# Changing a minibinder for a Micromonospora sigma factor

The target is a sigma factor, or possibly one domain of it, from an unclassified Micromonospora.

Target sequence: MTYEEFADMRLAPLLRYAVMLTGDPHQAQDLVQEAMVRVQLNWRRVARADSPERYVRRMLTNLAQWVAQHPGQVNPVR

Starting binder sequence: MTLEEAIKKAIAAYKETAEEVKKKGVDEKTLKAFEEGIKNFEEVAAKLAKGEVKFQDLKKASPVLWMTLLEGGEPKAARKALNAWVKVRVAARQ

The two are predicted to dock like this:
């Protein structure tokens, strides 16, 4: 499965999950965009996970929690 | 791929996607979102030519287009728009 195939299949459910986490569609869109950048850069690692979707959902949860604790700060890349 | 190449490809992808969804008769809100997204990318391209681009400029250029496409029943177009933007952000970090 390629990154593009994963993104095509999972973008909508990942966005809905991010809206649930943030309560704000604009923040959710920003979080999914950042998560998908990290997924593309690390696709070999993500693709080897038992569930790539669960891996990315966990990443979104961690990003949402970090943003909530550090308003206005830049997240570390990687 | 260079950041300039990624931005040029994103503009082309947005224009192509806009024409595809226009043929389906999507509402004016969706077409305005495409126009705003293209304008944002063109502004980033102009700043890049001047050596003035910052990462925050790329983040602000990200349009809300793909959510509007999802709500309008255009999931493939939404994924194309998002993927083009993701590639710009990846290139910016390299």
């Amino acid at each position: 499965m390629t990154y593009e195939e994963f993104a095509d299949m999972r973008l909508a459910p990942l966005l809905r999950y991010a809206v649930m986490l943030t309560g704000d569609p604009h923040q959710a869109q920003d979080l999914v965009q950042e998560a998908m950048v990290r997924v593309q850069l690390n696709w070999r690692r993500v693709a080897r996970a038992d569930s790539p979707e669960r891996y990315v959902r966990r990443m979104l949860t961690n990003l949402a929690q970090w943003v909530a604790q550090h308003p206005g700060q830049v997240n570390p890349v990687r | 791929m260079t950041l300039e190449e990624a931005i040029k490809k994103a503009i082309a992808a947005y224009k192509e996607t806009a024409e595809e969804v226009k043929k389906k008769g999507v509402d004016e809100k969706t077409l305005k979102a495409f126009e705003e997204g293209i304008k944002n990318f063109e502004e980033v391209a102009a700043k890049l030519a001047k050596g003035e681009v910052k990462f925050q400029d790329l983040k602000k250029a990200s349009p809300v287009l793909w959510m509007t496409l999802l709500e309008g029943g255009e999931p493939k177009a939404a994924r194309k728009a998002l993927n083009a933007w993701v590639k710009v952000r990846v290139a910016a970090r390299q």

Every structure and every effect on binding described here comes from computational prediction, not measurement.

## The binder's fifth helix and the end of its third

Is R79H likely to strengthen binding? No, it is predicted to be neutral, so the starting design remains the parent sequence, the one on which the next mutant is built. R79, in the binder's fifth helix, lies against the target's D8 and forms a salt bridge with it. The shorter histidine only grazes the target's D8, L11 and A12, and the binder's R93 loses touch with the target's V77. The contacts do not explain why these losses cost so little.

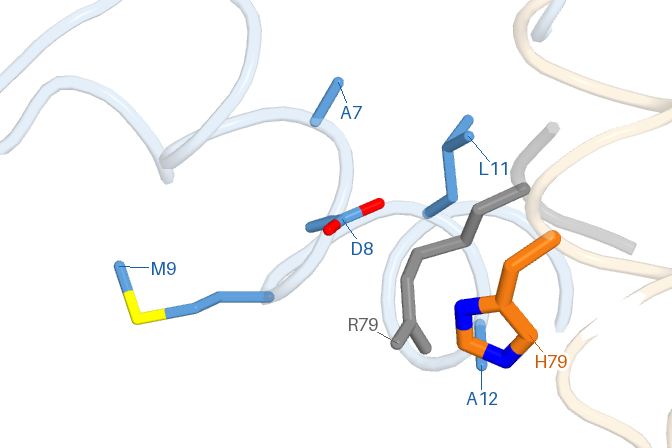
R79H near the target's D8, L11 and A12, with the old side chain in gray, the new one in orange and target residues in blue. Throughout, dashed lines are the polar contacts of just the one model drawn; the discussion ignores those that don't recur across predictions.

Is the interaction with the target likely to be reinforced by S62N+L82R? No, it is predicted to be undermined, and the pair is dropped. In the parent sequence, S62 of the third helix hydrogen-bonds to the target's Q33, while L82 of the fifth packs against the target's L11 and Q33. The mutant has no reliable modelled placement on the target. A long, charged arginine may suit the leucine's partly greasy site poorly, but either change could be responsible.

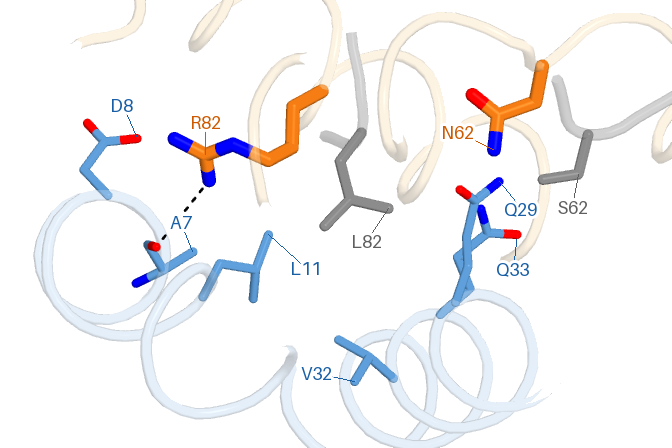
S62N+L82R with the target's L11, Q29, V32 and Q33.

If the parent sequence acquires L82Q, which way would binding move? Probably nowhere: the prediction stays flat, and leucine is kept. Glutamine still rests against the target's L11 and replaces packing on Q33 with a hydrogen bond involving the backbone. The binder's L65 gains a backbone hydrogen bond to the target's Q29, while the binder's W66 loses its packing on Q29 and V32. These exchanges may roughly cancel, so position 82 appears to tolerate an uncharged polar residue.

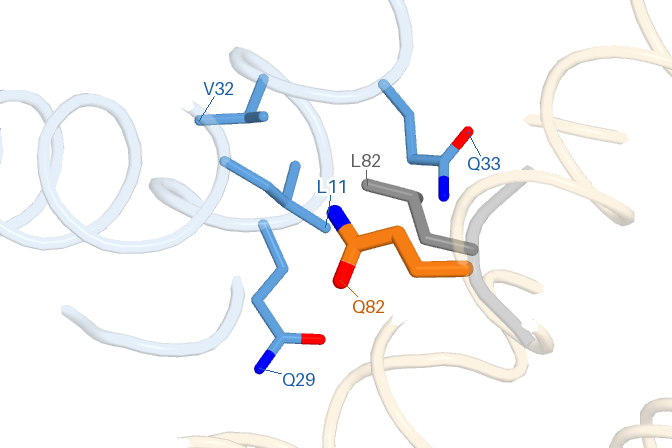
L82Q with the target's L11, Q29, V32 and Q33.

Would the R93Y mutant outcompete the parent sequence for the target? Plausibly not; they are predicted to be evenly matched, and the change is not kept. R93, at the tip of the fifth helix, forms a salt bridge with the target's E34 and leans on V37 and V77. Tyrosine gives up the bridge and lies against the target's L41, V77 and R78. Its broad ring may make up for the lost charge pair.

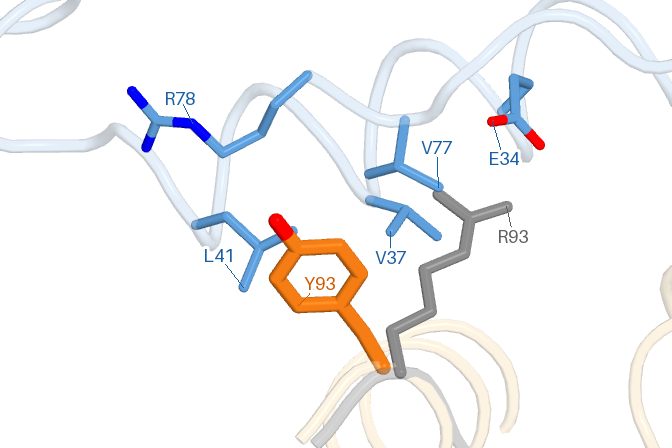
R93Y with the target's E34, V37, L41, V77 and R78.

What is the binding consequence of R93F? Predicted binding is reduced, and arginine stays. The binder's contacts from R93 to the target's E34, V37 and V77 give way to a complex that cannot be modelled with confidence. Phenylalanine differs from the tolerated tyrosine only by lacking a hydroxyl. This position may prefer some polarity, although the tyrosine shows no hydrogen bond that would explain the difference.

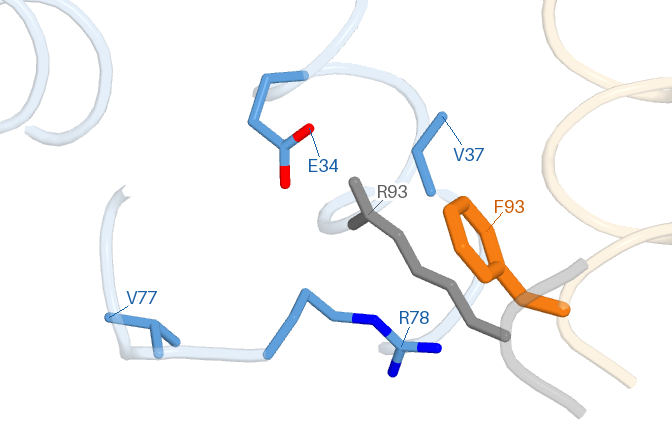
R93F with the target's E34, V37, V77 and R78.

How does A78K+R93A affect affinity for the target? Predicted affinity decreases, so neither change is kept. A78, in the fifth helix, has no consistent contact with the target, and lysine adds bulk and charge there. Alanine at 93 removes the side chain that reached the target's E34, V37 and V77. No dependable arrangement of the complex emerges, and the two effects cannot be separated.

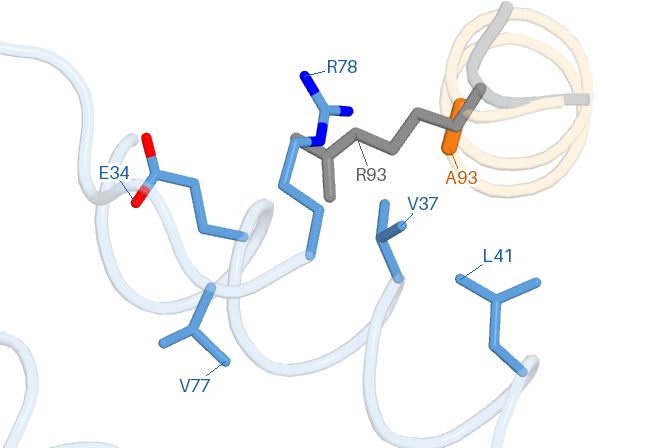
R93A, from the A78K+R93A mutant, with the target's E34, V37, L41, V77 and R78.

## The fourth helix, the loop before it and the fifth helix

Is M67K likely to strengthen binding? Yes, it is predicted to, and this mutant becomes the parent sequence. M67, in the binder's fourth helix, packs against the target's L15, P25 and Q29, and lysine's hydrocarbon stem touches the same residues. The differences lie elsewhere: the binder's W66 gains a hydrogen bond to the target's Q33, and its W85 meets the target's V37. The benefit may come from a small adjustment in how the binder sits, since the lysine forms no salt bridge.

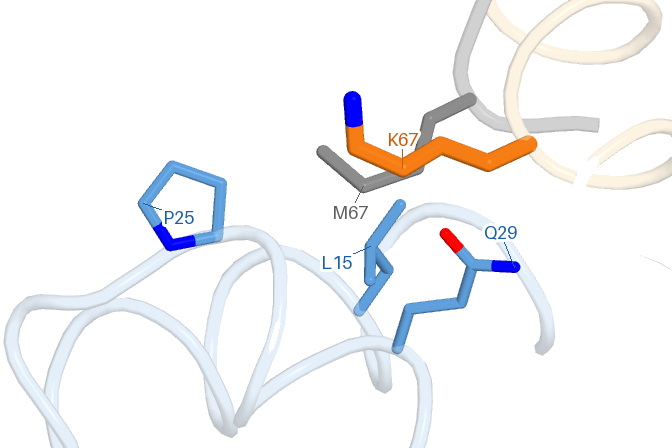
M67K with the target's L15, P25 and Q29.

Is the interaction likely to be reinforced by L82Q+N83M? No, it is predicted to be undermined, and the parent sequence stands. Q82 packs against the target's L11 and M36, where leucine touched L11 and Q33. Next door in the fifth helix, N83 only brushes the target's Y3, E4 and Q40, whereas methionine packs against Y3 and E4. The binder's W85 loses the target's V37. Because L82Q alone was neutral in the earlier parent sequence, suspicion falls on the methionine, a nonpolar group among polar neighbours.

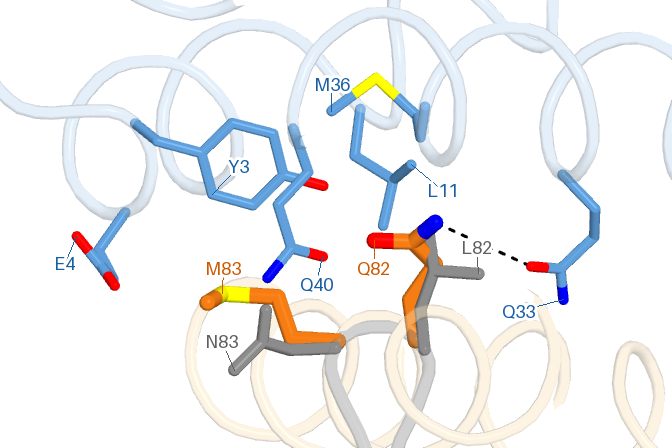
L82Q+N83M with the target's Y3, E4, L11, Q33, M36 and Q40.

If the parent sequence acquires P63R+R93E, which way would binding move? Upward, according to the prediction, and both changes are carried forward. P63, in the loop before the fourth helix, hardly reaches the target's Q29 and Q33. Arginine packs along the target's H26, Q29 and D30, with a hydrogen bond to H26, a salt bridge to D30 and a backbone hydrogen bond to Q33.

In this parent sequence, R93 touches the target's L41 and sits close to the target's R38, which is also positive. Glutamate removes that pairing of like charges and rests on the target's V77, while the binder's R89 gains a hydrogen bond to the backbone of the target's N75. Both changes make electrostatic sense, but neither is tested alone.

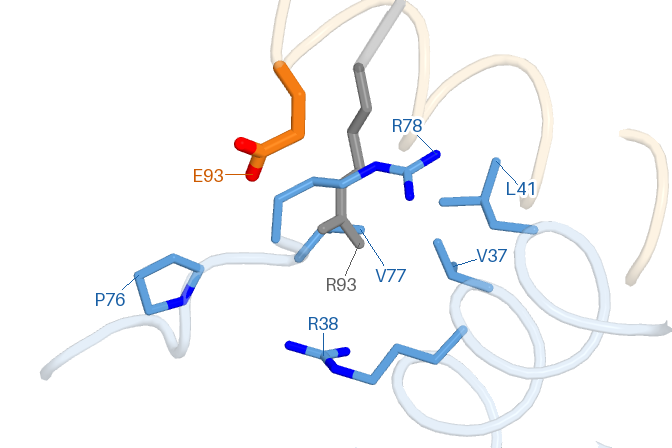
R93E, from the P63R+R93E mutant, with the target's V37, R38, L41, P76, V77 and R78.

Would the R79K mutant outcompete the parent sequence? No, it is predicted to lose by a wide margin and is discarded. The binder's R79 now stretches across the target's E4, A7 and D8, with a salt bridge to D8. Lysine preserves the charge, yet leaves the binder without a convincing modelled position. A flat, nitrogen-rich group, which arginine shares with the histidine tolerated earlier, may matter more than charge alone.

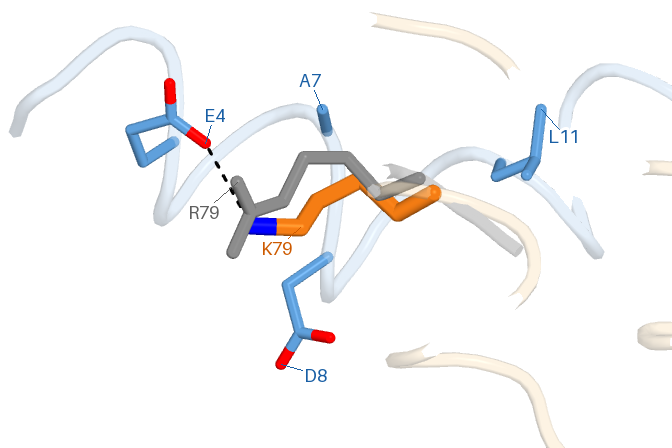
R79K with the target's E4, A7, D8 and L11.

What is the binding consequence of W66F? Predicted binding is greatly reduced, so tryptophan stays. W66, in the fourth helix, covers the target's L11, L15, Q29, V32 and Q33 and hydrogen-bonds to Q33. Phenylalanine retains only the contact with Q29. The binder's L70 also loses the target's A12, and its E93 comes near the like-charged E34 of the target. The smaller ring, which has no hydrogen-bond donor, probably cannot fill this central site.

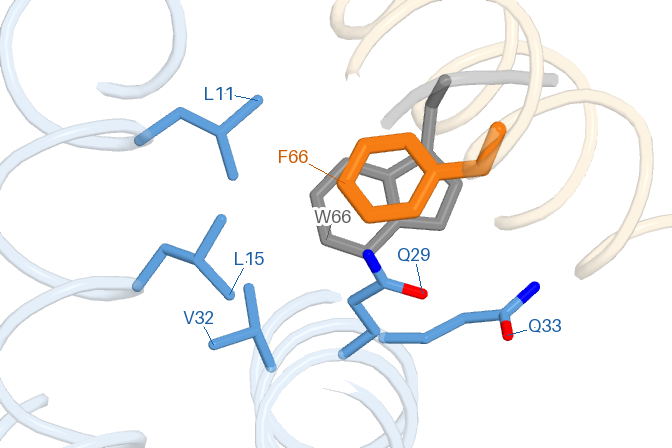
W66F with the target's L11, L15, Q29, V32 and Q33.

How does K67Q+V86E affect affinity? There is no discernible predicted effect, and the pair is not adopted. At binder position 67, glutamine touches the target's Q29 just as lysine does. In the fifth helix, E86 keeps valine's packing on the target's V37 and Q40, adds M36 and hydrogen-bonds to Y3. Meanwhile the binder's R79 loses its packing against the target's D8. That loss, or the cost of placing a charge by nonpolar residues, may offset the gains.

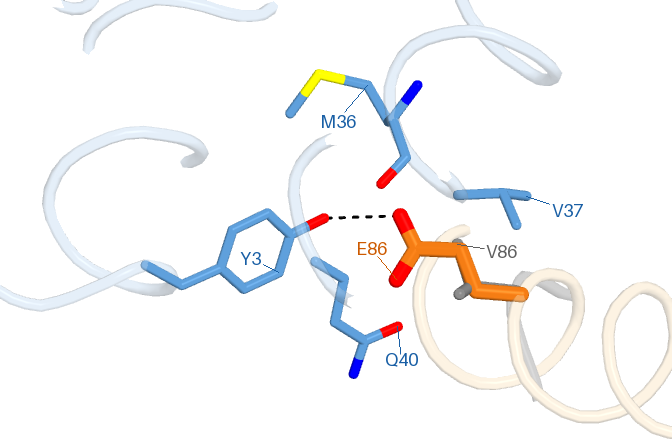
V86E, from the K67Q+V86E mutant, with the target's Y3, M36, V37 and Q40.

## Binder positions facing the target's helices

Is N83D likely to strengthen binding? Yes, the prediction favors it, and it joins the parent sequence. The binder's N83 makes only glancing contact with the target's Q40. Aspartate hydrogen-bonds to both Q40 and Y3 and packs against Y3, while the binder's R89 gains packing on the target's E34. The carboxylate is about the size of the amide it replaces but is a stronger hydrogen-bond acceptor, which probably suits these donors.

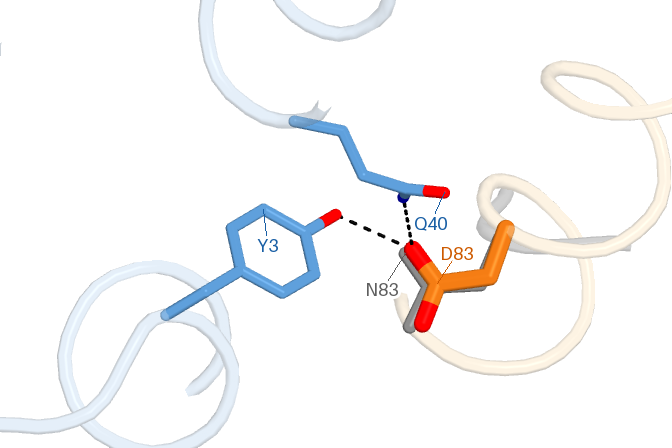
N83D with the target's Y3 and Q40.

Is the interaction likely to be reinforced by S62Q+D83N? No, it is predicted to be severely undermined, and both changes are dropped. Q62 preserves serine's hydrogen bond to the target's Q33, but asparagine at 83 gives up the hydrogen bonds to the target's Y3 and Q40. The binder's K59 and R89 also lose packing against the target's D30 and E34, respectively. Undoing N83D likely explains part of the fall, and the longer side chain at 62 may add to it.

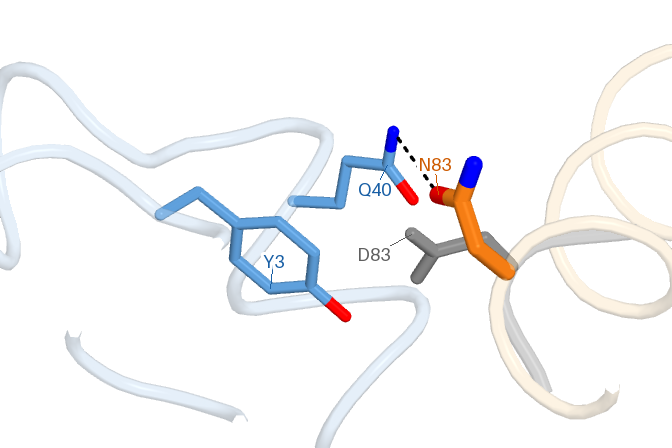
D83N, from the S62Q+D83N mutant, with the target's Y3 and Q40.

If the parent sequence acquires K67V, which way would binding move? Upward, by the prediction, making this the new parent sequence. The binder's K67 touches the target's Q29, whereas valine makes no lasting contact. The binder settles differently: its F55 reaches the target's V74, its K59 switches its salt bridge from the target's E34 to D30, and its L65 gains a backbone hydrogen bond to Q29. As with M67K, the benefit seems indirect, and the contacts of position 67 do not explain it.

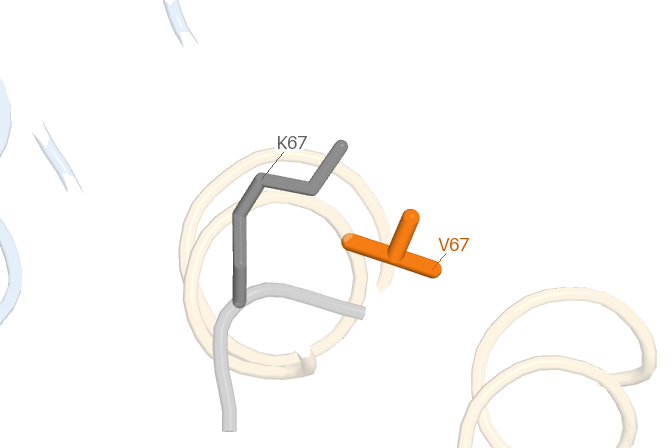
K67V, with the old binder laid onto the new pose and no target residue close enough to be drawn.

Would the R79M mutant outcompete the parent sequence? No, it is predicted to lose heavily, and arginine is retained. The binder's R79 spans the target's E4, A7 and D8, but methionine touches only A7 and cannot form the salt bridge to D8. The binder's F55, K59 and L65 also lose the contacts they gained with K67V. Like lysine, methionine offers length without a flat polar group, which this acidic patch appears to prefer.

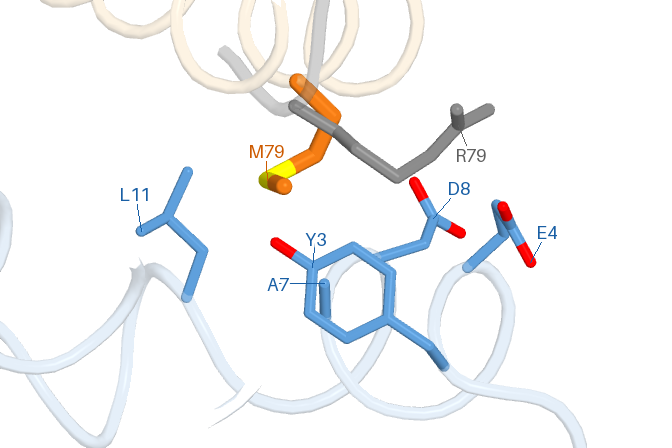
R79M with the target's Y3, E4, A7, D8 and L11.

What is the binding consequence of L69Y+A78N? Predicted binding is greatly reduced, and the pair is rejected. L69, in the fourth helix, nestles against the target's L11, A12 and L15, while the binder's A78 skims L11. Neither replacement holds a contact with the target. The binder shifts, and although its W66 picks up the target's V32 and Q33, the contacts gained with K67V disappear. Tyrosine may be too bulky for the leucine's site, but the asparagine could also contribute.

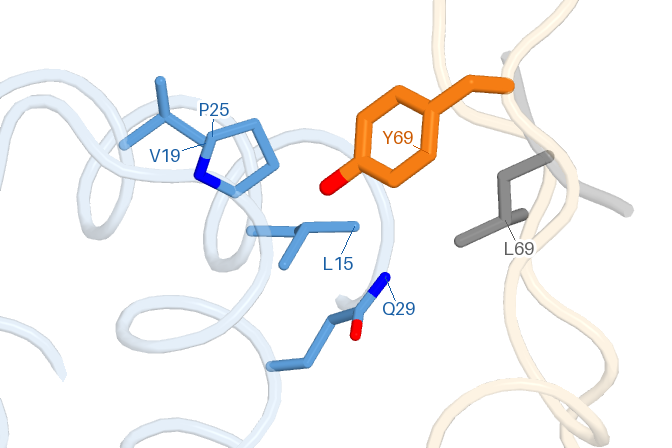
L69Y, from the L69Y+A78N mutant, with the old binder laid onto the new pose beside the target's L15, V19, P25 and Q29.

## The whole interface

The best design carries P63R+M67V+N83D+R93E. It is predicted to bind far better than the starting design, with a confidently modelled interface.

Final binder sequence: MTLEEAIKKAIAAYKETAEEVKKKGVDEKTLKAFEEGIKNFEEVAAKLAKGEVKFQDLKKASRVLWVTLLEGGEPKAARKALDAWVKVRVAAEQ

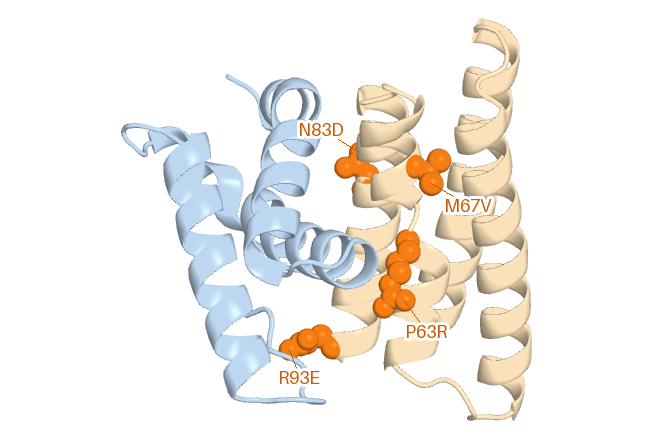
The final complex, with the target in pale blue, the binder in pale orange and side chains that differ from the start as orange spheres.

The predictions favor a nonpolar core over the target's L11, A12, L15 and V19, supplied by the binder's W66, L69 and L70. Position 66 needs tryptophan's large ring, and leucine is the safer choice at 69. Along the fifth helix, the binder's L82, W85, V86 and V90 cover the target's Q33, M36, V37, Q40 and L41, with some tolerance for polar side chains at 82 and 86.

Around this core, the predictions favor matched polar groups. The binder's R79 pairs with the target's D8, its K59 and R63 with D30, and its R89 with E34. Small polar side chains suit position 62, where serine bonds to the target's Q33, and position 83, where aspartate bonds to Q40. Glutamate fits at 93 beside the target's P76 and V77, and valine does well at 67 without needing to touch the target.

The predictions argue against lysine or methionine at binder position 79, phenylalanine at 66 or 93, and a return to asparagine at 83. They also disfavor S62N+L82R, A78K+R93A, L82Q+N83M, S62Q+D83N and L69Y+A78N, though the blame within each pair remains uncertain.